The target is a DUF4975 domain-containing protein from Eisenbergiella, or possibly one domain of it.

Target sequence: MLLMQQLPERCLINVQMKVQGAQQAGVILHADEDMKEGYYLYVEPERKRLVYRSWLRMSEGGGKTFPYDVEMETPIRDTGDGSYHMEIVTEGSIGVVYVNDEAALSFRMYDFKDRRLSLFSFGKTVFESVSMSVMERYPENKEEIRCE

Starting minibinder sequence: NKGREYYLYINIIFVINEDGSIDVLYLEVDFRLLDDDDDEELEEELEEMAEEIKEDILEQAEESKRRARRR

Backbone model:
Amino acid sequence: MLLMQQLPERCLINVQMKVQGAQQAGVILHADEDMKEGYYLYVEPERKRLVYRSWLRMSEGGGKTFPYDVEMETPIRDTGDGSYHMEIVTEGSIGVVYVNDEAALSFRMYDFKDRRLSLFSFGKTVFESVSMSVMERYPENKEEIRCE
Amino acid sequence: NKGREYYLYINIIFVINEDGSIDVLYLEVDFRLLDDDDDEELEEELEEMAEEIKEDILEQAEESKRRARRR
């Protein structure tokens, strides 16, 4: 995985990727350095799905666990060349992810915050473009300077 | 610092290989102030942040290659 900048309170993330054999490819929101905690958003091209998983919903040890079940999923269609565009919008603990303008998931991030964006794949993936936009910050005591 | 609007733009092209090694093919980090204000202090802070982001990404890529070779 590749760790990037800490996620701001509000952000827009765009990932253009070409999956070249990877079973899973995508992002982790609020990742730790060991890939143990965070909110996973990824495509599985062979299964033609977009997946959301929350590490917080995994039981430790022998209890009920989400490693066997995804928390949310939605079908996606493959373009045949492994190309996926993932767009993620977050505000605080609320997020939405879109893939190829056809699939969307809404998710929540209640347990981890103030951590980094990470990009990952299980197998070969080309990340052709990754951008993160920092959205509005607190104004410097000048409310009339605010846009809207 | 606080209350100033800016966009952070990271444009990266990289590959995660099957062995987990990372090849960075292109890396650009830019900031854009939304205001027309001439704030040299903020621009210096943003430039320092951009360099730290670049160095961190490149360092991770090199470490990924060292880890892949030691397996």

Every structure and binding outcome here is computed, and none has been measured.

## Round 1: L8Q and Y9W

With L8Q and Y9W together in the binder's first strand, predicted affinity is essentially unchanged. L8 rests against target Q5 and V134, whereas Q8 loses Q5, keeps V134 and forms a backbone hydrogen bond with it. W9 meets target S131 just as Y9 does. The starting design remains the incumbent.

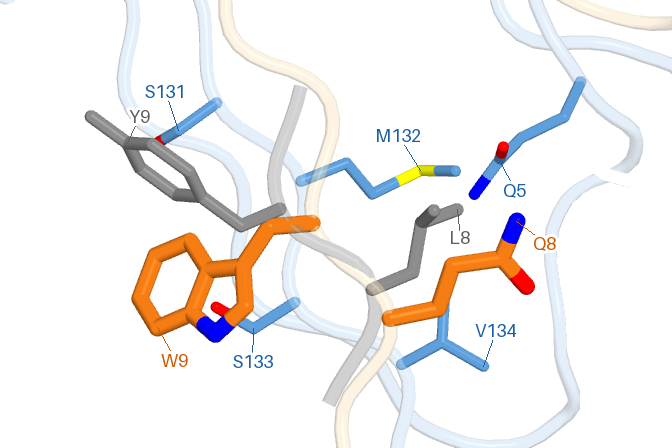
L8Q and Y9W near target Q5, S131 and V134, with old side chains in gray, new ones in orange and target residues in blue. Dashes in these pictures mark polar contacts in a single prediction; some don't hold up in repeat predictions, and the text doesn't count them.

## Round 2: I12W

Replacing I12 with tryptophan makes predicted affinity fall sharply. The isoleucine, also in the first strand, sits against target V130, but with W12 the binder cannot be placed reliably. The site probably lacks room for so large a ring, and the replacement is dropped.

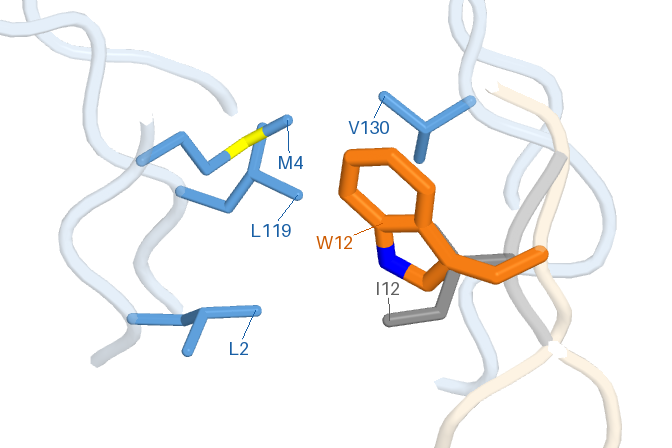
I12W with target L2, M4, L119 and V130.

## Round 3: E18D

E18D leaves predicted affinity about where it was. In a binder loop, E18 only grazes target K124, while the shorter D18 lies against it and hydrogen-bonds to its backbone. The closer contact brings no evident gain, so the incumbent stays.

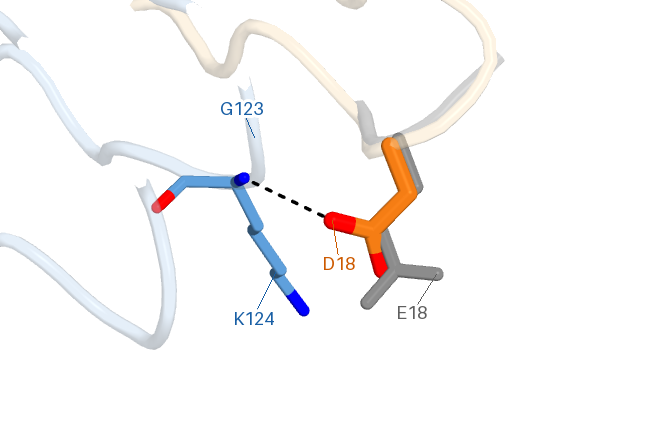
E18D beside target G123 and K124.

## Round 4: G3R and E5R

G3R and E5R together make no appreciable difference to predicted affinity. Binder G3 and E5 skim the target stretch from E136 to E140, and the arginines are just as loosely engaged, R3 with R137 and R5 with E136. Neither is kept.

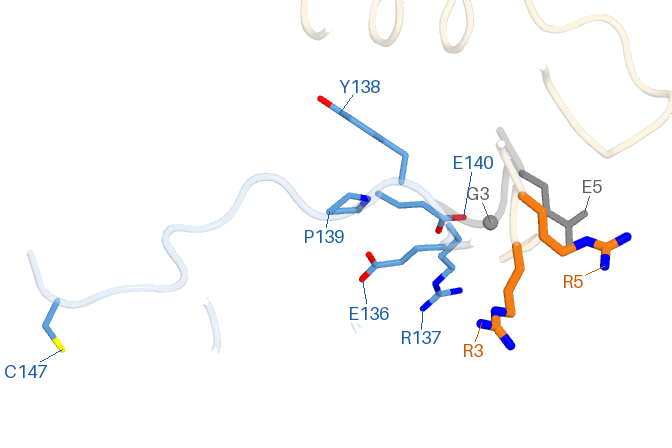
G3R and E5R along target E136 to E140.

## Round 5: N1Y

Predicted affinity falls steeply with N1Y. The binder's N-terminal asparagine makes a backbone hydrogen bond to target E140, whereas the tyrosine finds no lasting partner. That loss alone hardly explains so large an effect. N1 is retained.

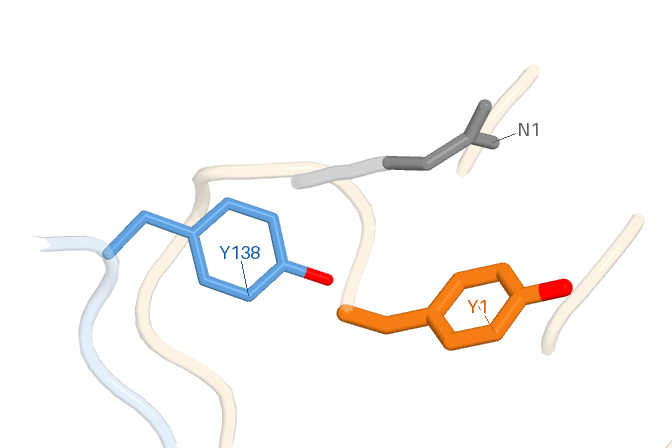
N1Y near target Y138, with the old binder laid onto the new pose.

## Round 6: F14L

F14L raises predicted affinity. In the first strand, F14 contacts target L2, L119 and F127. Leucine gives up L2 but keeps the others, along with the backbone hydrogen bond to F127, and binder I16 now reaches target S121. A smaller side chain may let the strand settle more comfortably against this hydrophobic patch. This design becomes the incumbent.

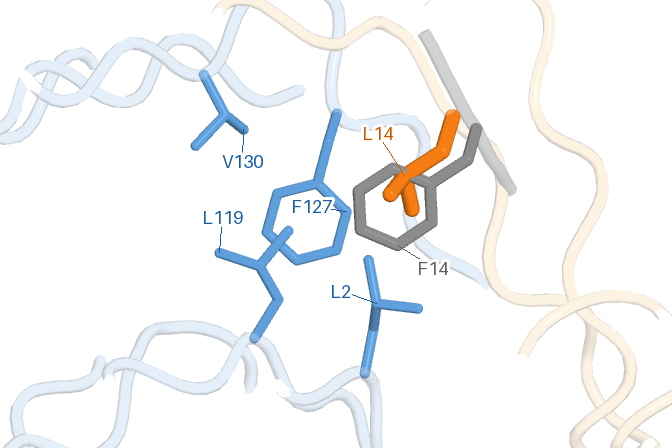
F14L among target L2, L119, F127 and V130.

## Round 7: E5L

With E5L, predicted affinity holds steady. The binder's glutamate brushes target E136 and R137, and leucine brushes these and Y138 without settling against any. The incumbent is unchanged.

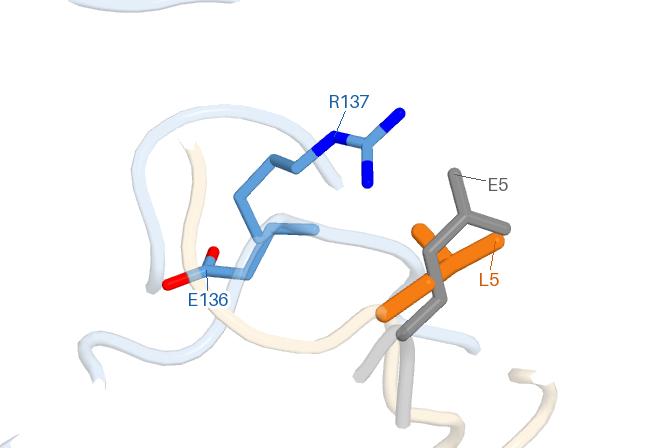
E5L beside target E136 and R137.

## Round 8: I13R

Predicted affinity rises with I13R. Both the old and new first-strand side chains lie against target E128, and elsewhere binder R4 gains contact with target E140. A positive charge plausibly suits an acidic neighbor better than isoleucine does, although no salt bridge appears. R13 joins L14 in the incumbent.

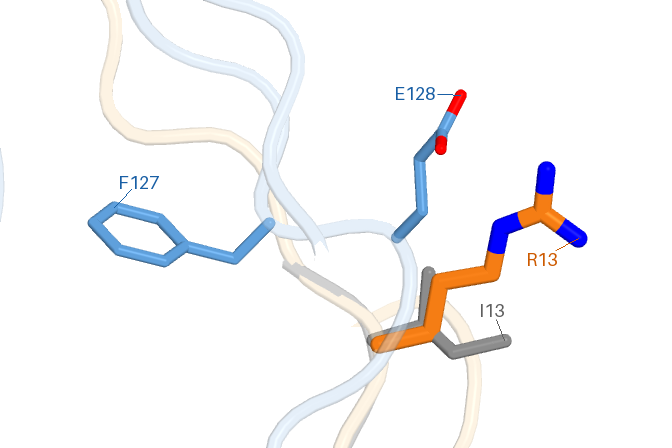
I13R next to target F127 and E128.

## Round 9: E52D

E52D has no clear effect on predicted affinity. Neither acid at this position in the binder's helix holds a persistent target contact in this comparison, and binder R4 loses its contact with target E140. E52 stays.

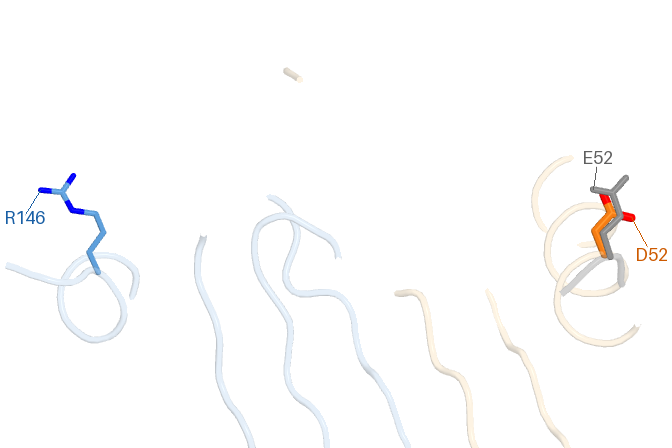
E52D near target R146.

## Round 10: E5L and I57Y

When E5L and I57Y are made together, predicted affinity rises. Binder E5, which by now forms a salt bridge with target R137, gives way to a leucine lying along M135, E136 and R137. In the binder's helix, I57 touches target L2, whereas Y57 lies against M4 and Q5 and hydrogen-bonds to Q5, including its backbone.

Elsewhere, binder D35 takes up a salt bridge with target R137, Y6 exchanges target E136 for I145, M49 meets target R146, and R4 leaves target E140. Since E5L alone was neutral, tyrosine is the likelier contributor, but that test used an earlier incumbent and the two may cooperate. Both are carried forward.

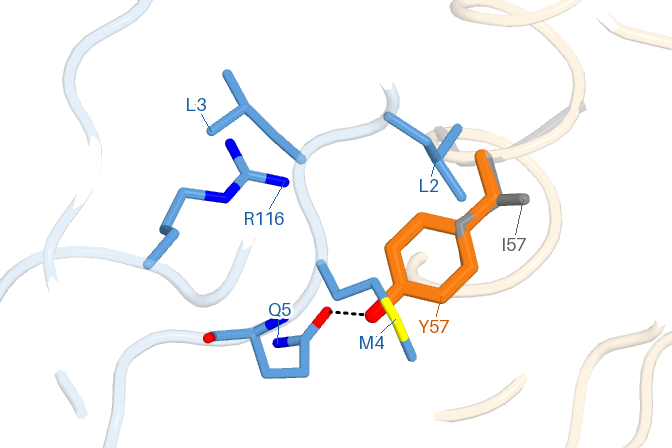
I57Y with target L2, L3, M4, Q5 and R116.

## Round 11: V15W and N17W

The pair V15W and N17W lowers predicted affinity. In the first strand, W15 keeps valine's contact with target V126, and W17 leans on K124, which N17 only skims. Binder Y6, meanwhile, loses target I145. The added bulk may shift the strand, but neither tryptophan can be blamed individually. Both are discarded.

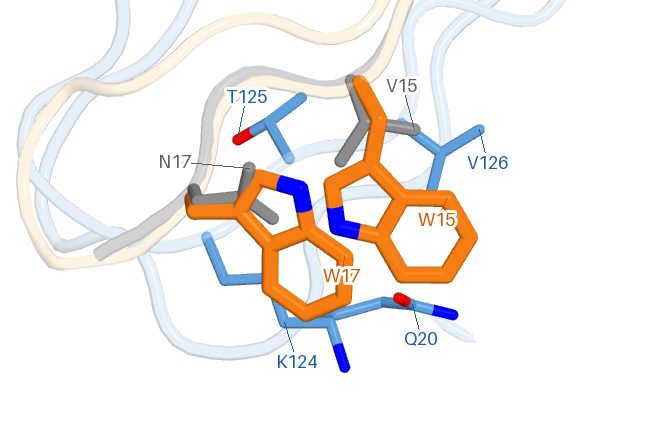
V15W and N17W near target K124, T125 and V126.

## Round 12: E18L

Predicted affinity scarcely moves with E18L. The loop glutamate now rests against target K124, while leucine only brushes it and G123. Elsewhere, binder E45 gains a salt bridge with target K142. Together with E18D, this suggests a tolerant position. The incumbent keeps E18.

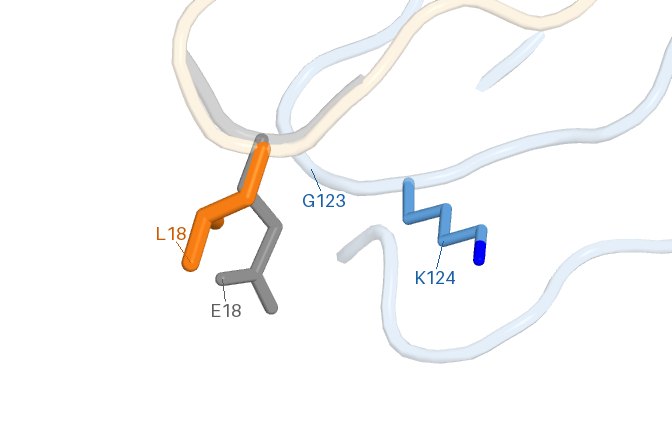
E18L beside target G123 and K124.

## Round 13: L14A

L14A leaves predicted affinity about level. Alanine loses leucine's side-chain contacts with target L119 and F127 but preserves the backbone hydrogen bond to F127, and binder I16 picks up L119. Filling this patch from position 14 seems unnecessary, which fits the idea that phenylalanine was too bulky. L14 remains.

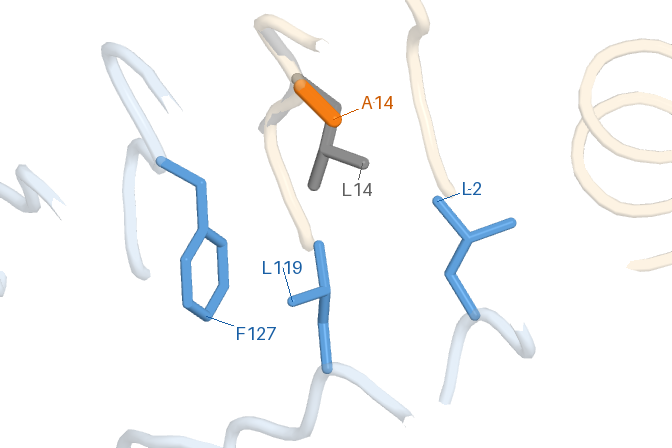
L14A with target L2, L119 and F127.

## Round 14: N11Y

N11Y produces no real change in predicted affinity. In the first strand, N11 hydrogen-bonds to target S129 and touches S131, while tyrosine simply lies against S129. Binder I12 also loses target M4, and E18 loses target K124. The asparagine's hydrogen bond appears dispensable, but the incumbent stands.

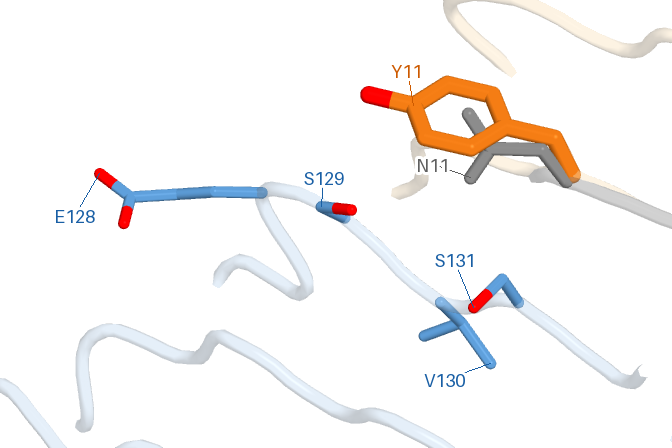
N11Y near target S129 and S131.

## Round 15: Y57F

Predicted affinity falls with Y57F, which removes only a hydroxyl from the binder's helix. Phenylalanine still touches target M4 but loses Q5 and the hydrogen bonds to it. Binder L5, Y6 and I12 also lose target R137, I145 and M4, respectively. The hydroxyl, which isoleucine lacks too, probably anchors the helix and steadies the wider interface. Y57 is retained.

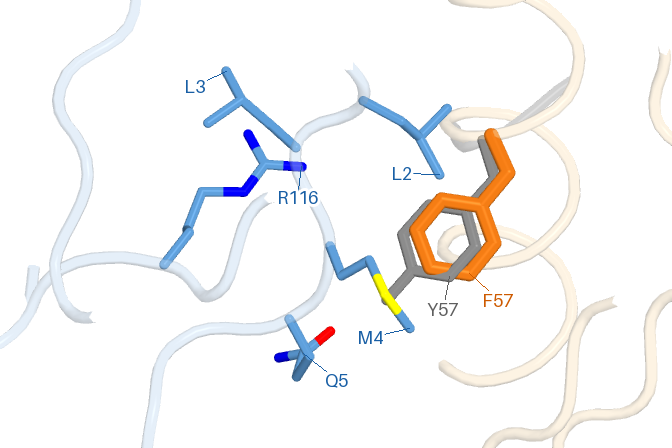
Y57F with target L2, L3, M4, Q5 and R116.

## Round 16: G3Q

With G3Q, predicted affinity stays much the same. The loop glycine's backbone hydrogen bond to target R137 is exchanged for glutamine's contacts with R137 and Y138. Binder R4 regains target E140, but L5 loses its contact with R137 and D35 its salt bridge. These changes may offset one another, and G3 stays.

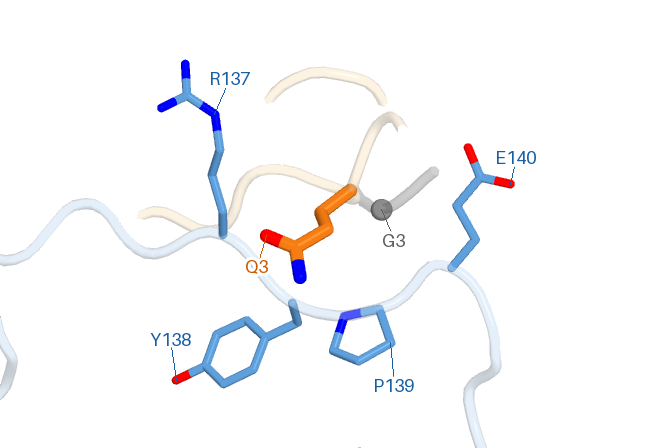
G3Q along target R137 to E140.

## The final design

The best design is the incumbent from round 10, carrying E5L, I13R, L14 in place of F14, and I57Y. Its predicted affinity is far above that of the start, and its interface is modelled with confidence.

Final sequence: NKGRLYYLYINIRLVINEDGSIDVLYLEVDFRLLDDDDDEELEEELEEMAEEIKEDYLEQAEESKRRARRR

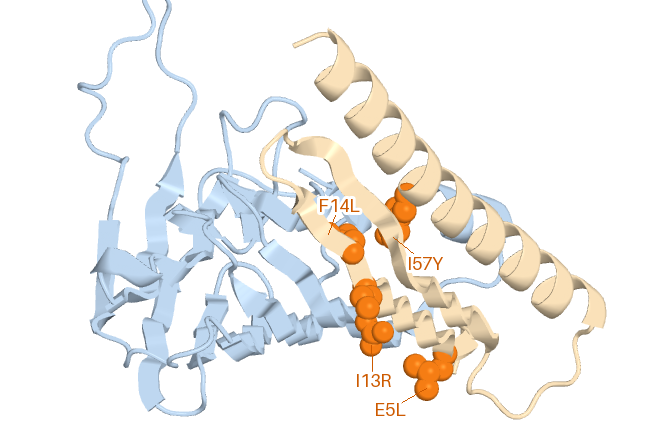
The whole final complex, with the target in pale blue, the binder in pale orange and side chains that differ from the start as orange spheres.

## What this target wants

The predictions favor a binder strand that pairs with the target from T125 to Y138, through backbone hydrogen bonds at binder positions 4, 6, 8, 10, 12, 14 and 16. Modest hydrophobic side chains suit its middle: I12 against target M4 and V130, and leucine at 14, where alanine also serves, by L119 and F127. Arginine is preferred to isoleucine at 13, beside target E128. Binder positions 11 and 18 tolerate the alternatives tried, and L5 shows no benefit alone.

On the binder's helix, the predictions favor tyrosine at 57, combining a ring against target M4 with hydrogen bonding to Q5. Binder D35, E41, E45, E52 and D56 form salt bridges with the target's basic R137, K142, R146 and R116, though their individual worth is unestablished.

The choices to avoid, by these predictions, are tryptophan at 12, tyrosine at 1, tryptophans at 15 and 17 together, and phenylalanine at either 14 or 57.